A protein surface that mixes acidic and basic side chains with a few greasy ones poses an awkward problem: a binder has to cover the nonpolar parts without burying a charge that has no partner. That is the chemistry on offer in the tRNA-binding domain of the phenylalanine--tRNA ligase beta subunit from Mesomycoplasma hyopneumoniae. Every structure and binding effect here is computed, not measured.

The target: LNEISGIKFGQILEIRKNPEADNLWICKVQFADKIREIQTTAKNVIENKQVLAFIPGSKSGNTTFLAKKLRGHISEGMLISAAELGFNKHLLNSELDQGVLVFDPIFDLESNPLK

The starting antibody Fv: VH: EVQLVESGGGLVQPGGSLRLSCAASGFTFSDYFMNWVRQAPGKGLEWVGEILSKSRSYTTHYAESVKGRFTISRDDSKNSLYLQMNSLKTEDTAVYYCARLLKGKDENNGEYYILYPWGQGTTVTVSS VL: DIVMTQTPLSLSVTPGQPASISCKSSQSLLLSDGDNGLNWVLQKPGQSPQRLIYEASNRDSGVPDRFSGSGSGTDFTLKISRVEAEDVGVYYCMQNLDLPTFGQGTKLEIK

Binder residues are marked HC (heavy chain) or LC (light chain), and unmarked residues belong to the target. Numbering runs sequentially along each chain. Each round is compared with the baseline, the best design so far.

Round 1 tries HC Phe33His + HC Leu52Thr + LC Leu31Tyr. The starting design cannot be placed reliably on the target, so the old residues have no known partners. Under these substitutions, the interface is predicted to weaken. All three add polarity, but the variant's placement is also uncertain and offers no explanation.

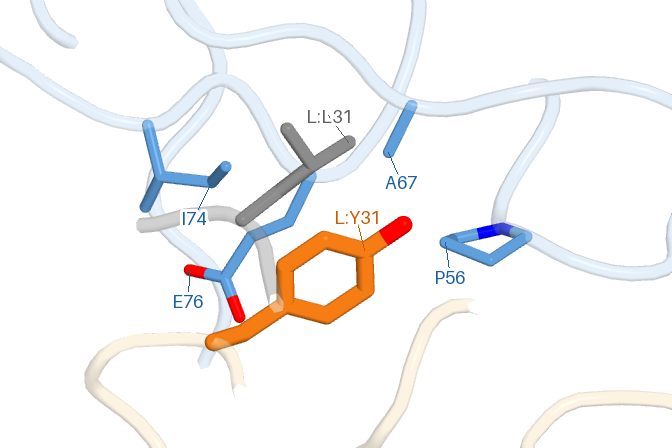
LC Leu31Tyr, with the old side chain gray, the new one orange, and target residues Pro56, Ala67, Ile74 and Glu76 blue. These views use one predicted model apiece and draw its polar contacts as dashes; the text counts only contacts that most of the models share.

Round 2 puts an aromatic ring in the third LC binding loop. When LC Leu97Tyr is introduced into the baseline, predicted binding weakens. There is no dependable geometry to say why.

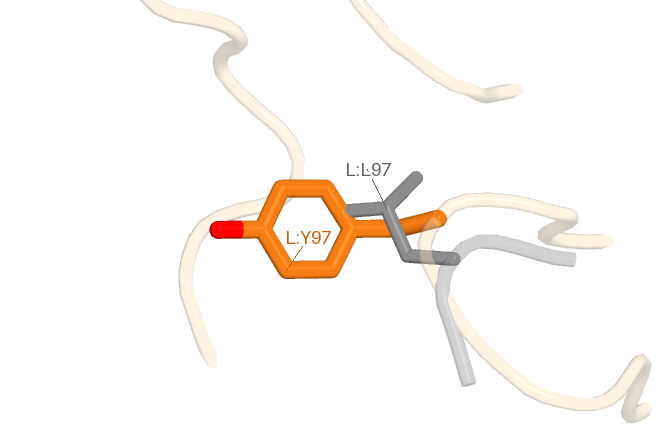
LC Leu97Tyr, with no target residue near enough to draw.

Round 3 swaps an acid in the second HC loop for its neutral amide. Introduce HC Glu50Gln and you get a decline in computed binding, again without a trustworthy pose.

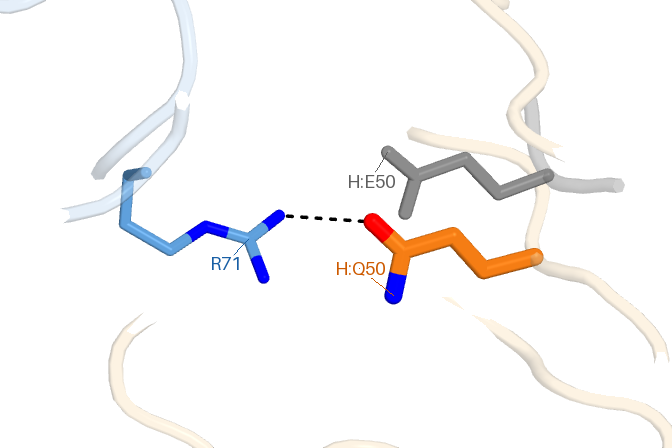
HC Glu50Gln beside target Arg71.

Round 4 trims the same side chain to a methyl group. The binder with HC Glu50Ala is predicted to underperform the baseline. Contacts remain unclear, but both replacements remove the negative charge, which suggests that it matters.

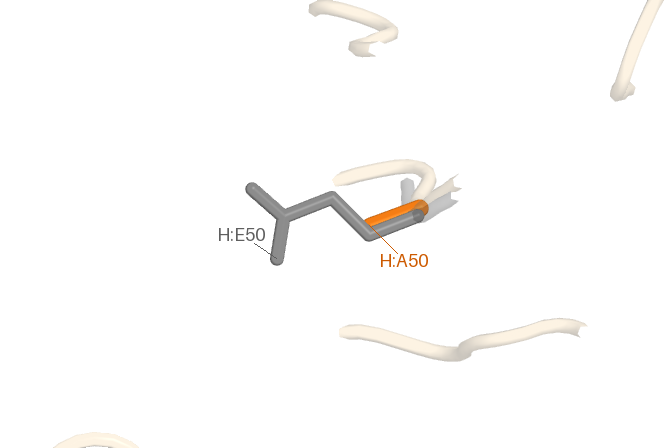
HC Glu50Ala, with no target residue within drawing range.

Round 5 combines HC Phe33Asn + LC Asp33Asn + LC Asp98Glu, removing a ring, neutralizing one acid and lengthening another. Against the target, this variant shows a predicted loss in affinity. Its pose is unresolved, and no single substitution can be blamed.

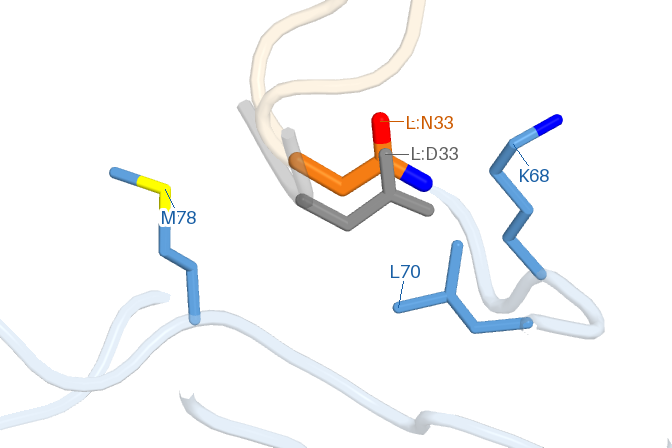
LC Asp33Asn with target Lys68, Leu70 and Met78.

Round 6 makes HC Arg56Lys + HC Ile114Gly, still in the starting design. Under this pair, the modelled interface becomes stronger, and the variant is the new baseline. A credible pose emerges: HC Lys56 lies against Asp22, forms a salt bridge with it and hydrogen-bonds to the Ala21 backbone. HC Gly114 makes no lasting contact, though it may let the third HC loop settle differently. Either change could be responsible.

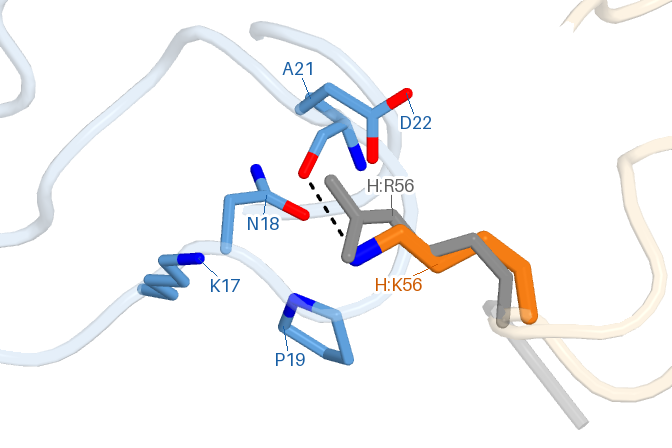
HC Arg56Lys with target Lys17, Asn18, Pro19, Ala21 and Asp22.

Round 7 tests LC Leu99Tyr, where the leucine has no consistent partner. When it enters the baseline, predicted binding is essentially unchanged, so it is not kept. The tyrosine only grazes Glu20, Arg71 and Gly72. Elsewhere, HC Glu107 gains a salt bridge to Lys43 while HC Lys56 loses its bridge to Asp22, so gains and losses may cancel.

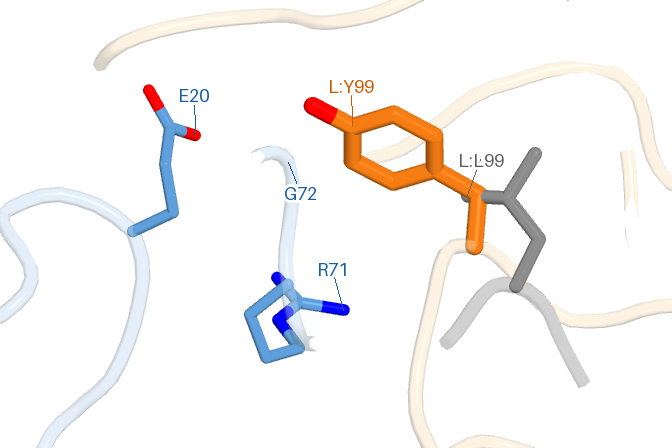
LC Leu99Tyr with target Glu20, Arg71 and Gly72.

Round 8 brings HC Glu111Asp + LC Leu31Glu + LC Asp98Tyr. HC Glu111 has no regular contact, LC Leu31 brushes Met78 and Glu84, and LC Asp98 hydrogen-bonds to the backbone of Arg71 and Gly72. Introduce the trio and you get a steep decline in predicted binding. The pose becomes unreliable, perhaps because those hydrogen bonds are lost or because a new acid lands near Glu84.

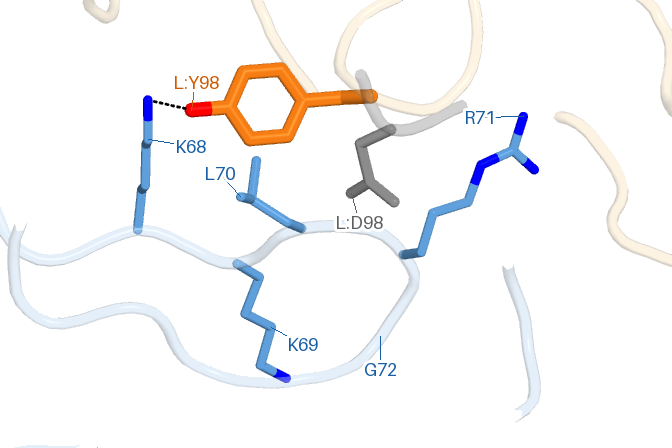
LC Asp98Tyr with the target stretch from Lys68 to Gly72.

Round 9 is LC Gly34Arg, at a glycine that just reaches Glu84. This binder is predicted to outbind the baseline, and replaces it. The arginine's surroundings do not explain why, since it sits near the equally positive Lys89. The benefit may be indirect: the pose shifts, and HC Glu111 now rests on Ala21 and Asp22, hydrogen-bonding to the latter's backbone, although bonds to Asn23 and Thr40 are lost.

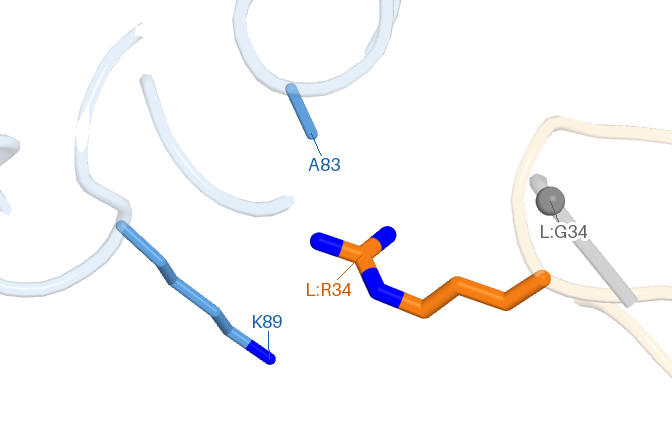
LC Gly34Arg with target Ala83 and Lys89.

Round 10 tries HC Lys56Asp + LC Leu30Asp + LC Arg34Met. The lysine holds Ala21 and Asp22, the leucine covers Met78 and bonds through its backbone to Lys68, and the arginine lies near Lys89. The variant shows a large computed loss in affinity. No reliable pose remains. Plausibly, one new acid repels Asp22 and the other suits nonpolar Met78 poorly, but their effects are not separated.

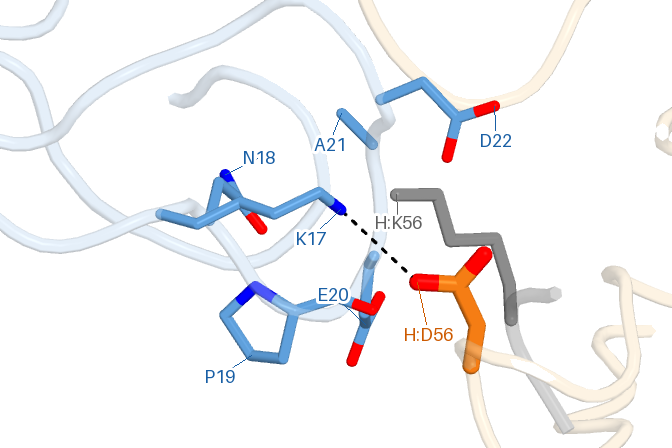
HC Lys56Asp with the target stretch from Lys17 to Asp22.

Round 11 changes three residues without persistent contacts: HC Gly104Leu + LC Asp35Asn + LC Leu99Tyr. Under these, the interface is predicted to become slightly stronger, and all three join the baseline. HC Leu104 leans on Leu24 and bonds through its backbone to Asn23, LC Tyr99 hydrogen-bonds to Glu20, and LC Asn35 stays unengaged. As the pose shifts, HC Asp106 gains a salt bridge to Lys43 and HC Lys56 loses its bridge to Asp22, a trade that may keep the gain small. The tyrosine alone is neutral in round 7, so any benefit from it probably depends on context.

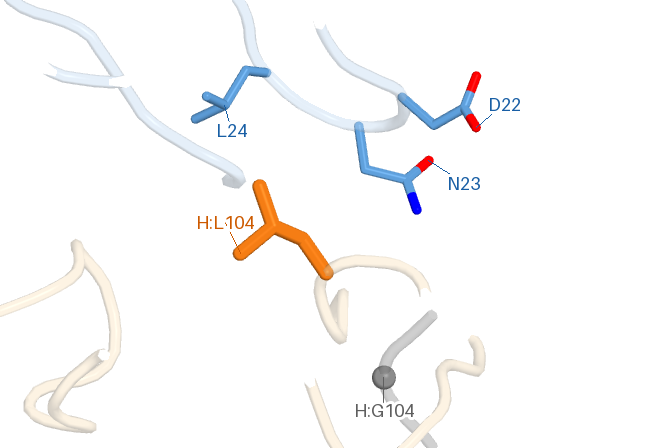
HC Gly104Leu with target Asp22, Asn23 and Leu24.

Round 12 pairs HC Phe33Lys + HC Lys105Leu. The phenylalanine rests against Glu20 and Ala21, while the lysine skims Thr41. When both substitutions are introduced, predicted binding weakens sharply. The pose is no longer credible, and one possible reading is that a flexible cation cannot replace the ring's flat surface, even beside an acidic loop.

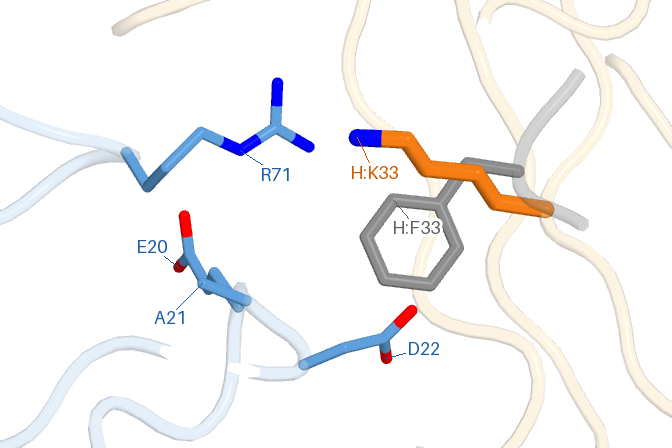
HC Phe33Lys with target Glu20, Ala21, Asp22 and Arg71.

Round 13 alters the same ring in HC Phe33Tyr + HC Glu107Asp + HC Asn108Val. The glutamate lightly touches Lys43 and Gln98, and the asparagine just meets Lys43. Make these changes and you get a decline in modelled binding. HC Tyr33 hydrogen-bonds to Asp22 and lies against Arg71, and both other new residues bond through their backbones to Thr41. However, the pose moves and HC Leu104 lets go of Asn23 and Leu24, which may outweigh the additions.

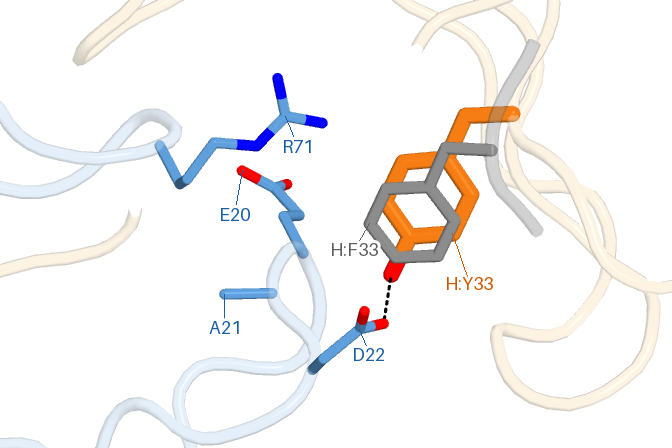
HC Phe33Tyr with target Glu20, Ala21, Asp22 and Arg71.

Round 14, HC Asp106Glu, lengthens an acid that nestles against Asn23 and forms a salt bridge with Lys43. This binder is expected to underperform the baseline. The glutamate finds no stable partner, and HC Leu104 again loses its contacts. With charge unchanged, the fit seems to depend on side-chain length.

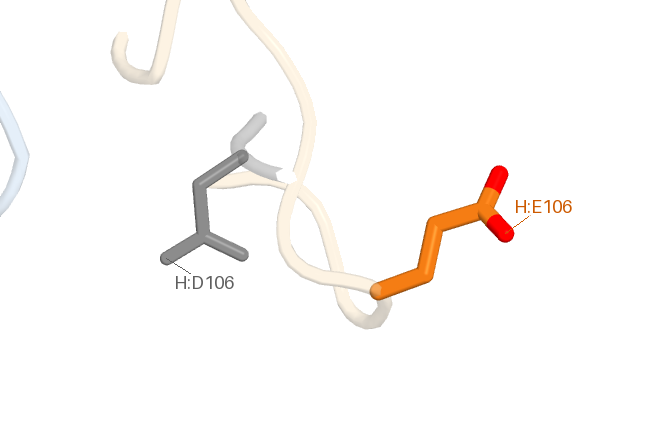
HC Asp106Glu, with no target residue close enough to show.

Round 15 adds aromatic rings through HC Glu50Trp + LC Asp33Tyr + LC Arg34Trp. The glutamate forms a salt bridge with Arg71, the aspartate grazes Glu84, and the arginine has no fixed partner. The variant shows about the same predicted affinity, and the baseline stays. HC Trp50 lies on Arg71, LC Trp34 on Glu84 and Glu95, and LC Tyr33 on Phe54, Ser60, Met78 and Glu84, with hydrogen bonds to Asn2 and Ser60. This new packing may only repay the lost salt bridge and the contacts that HC Phe33 and HC His61 give up at Glu20.

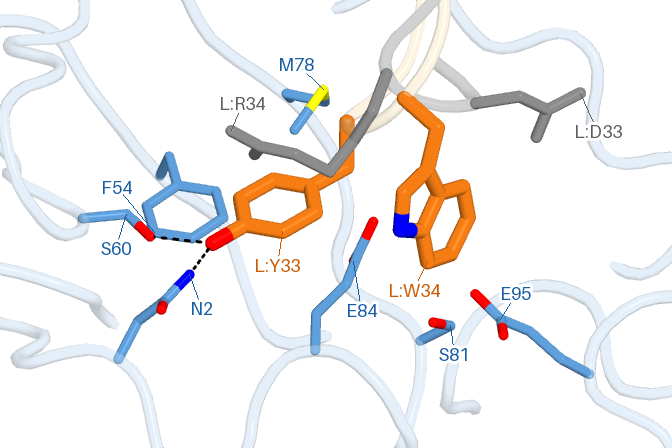
LC Asp33Tyr + LC Arg34Trp with target Asn2, Phe54, Ser60, Met78, Glu84 and Glu95.

Round 16 takes HC Glu107Asp + HC Asn108Val on their own, at the two positions that brush Lys43. Under this pair, the computed interface becomes weaker. HC Val108 engages Thr41, Ala42, Gln98 and Gly99, while HC Asp107 scarcely reaches Asn23. The pose shifts and HC Leu104 disengages, suggesting that the similar loss in round 13 does not require the tyrosine.

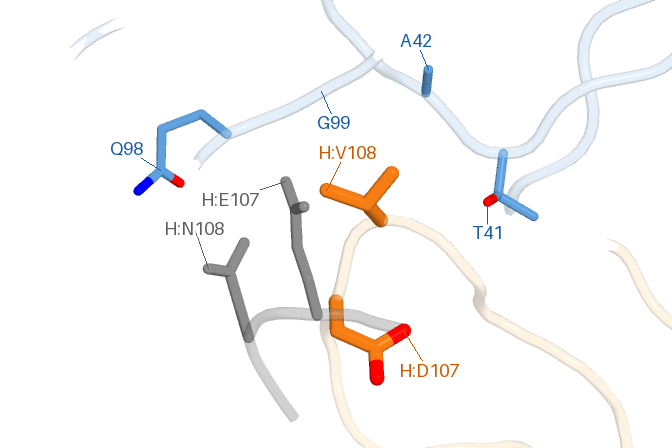
HC Glu107Asp + HC Asn108Val with target Thr41, Ala42, Gln98 and Gly99.

Round 17 changes those two positions and the unpartnered arginine: HC Glu107Asp + HC Asn108Pro + LC Arg34Gly. When these enter the baseline, predicted binding is greatly weakened. The new residues make glancing contact at most, and packing is lost between HC Asp106 and Asn23, LC Leu30 and Phe65, and LC Leu97 and Lys68. Proline may constrain the loop unfavorably, and the glycine reverses round 9, but neither effect is isolated here.

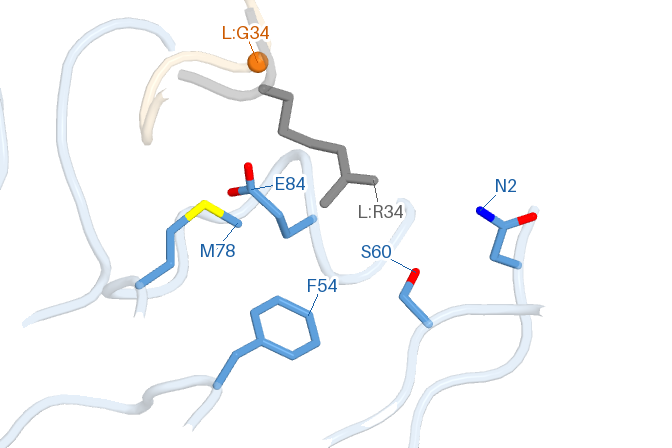
LC Arg34Gly with target Asn2, Phe54, Ser60, Met78 and Glu84.

The best design overall comes from round 11 and carries HC Arg56Lys + HC Gly104Leu + HC Ile114Gly + LC Gly34Arg + LC Asp35Asn + LC Leu99Tyr. It is predicted to bind far better than the start, with moderate confidence in its modelled interface.

Its sequence: VH: EVQLVESGGGLVQPGGSLRLSCAASGFTFSDYFMNWVRQAPGKGLEWVGEILSKSKSYTTHYAESVKGRFTISRDDSKNSLYLQMNSLKTEDTAVYYCARLLKLKDENNGEYYGLYPWGQGTTVTVSS VL: DIVMTQTPLSLSVTPGQPASISCKSSQSLLLSDRNNGLNWVLQKPGQSPQRLIYEASNRDSGVPDRFSGSGSGTDFTLKISRVEAEDVGVYYCMQNLDYPTFGQGTKLEIK

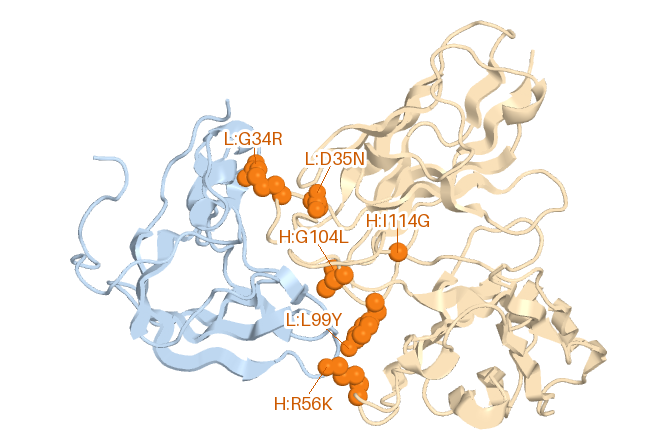
The final complex, with the target pale blue, the binder pale orange and side chains that differ from the start as orange spheres.

The predictions favor a binder that holds two stretches of this target together. From Glu20 to Leu24, that means nonpolar packing from HC Phe33, HC Leu52 and HC Leu104, with hydrogen bonds from HC Lys56, HC His61 and LC Tyr99. From Lys68 to Gly72, it means acids facing bases, HC Glu50 at Arg71 and LC Asp98 at Lys69, plus a hydrogen bond from LC Gln27. Alongside them, LC Leu30, LC Leu31 and LC Leu97 cover the greasy Phe65, Leu70 and Met78. The models also prefer the short acid HC Asp106 beside Lys43, and arginine over glycine at LC position 34, despite its lack of a steady contact.

They disfavor simply neutralizing HC Glu50, lengthening HC Asp106, or putting tyrosine at LC position 97. Combinations that charge the nonpolar contacts or rework HC Glu107 and HC Asn108 are also best avoided. Extra contacts, in these predictions, are worth having only when they outweigh the ones they displace.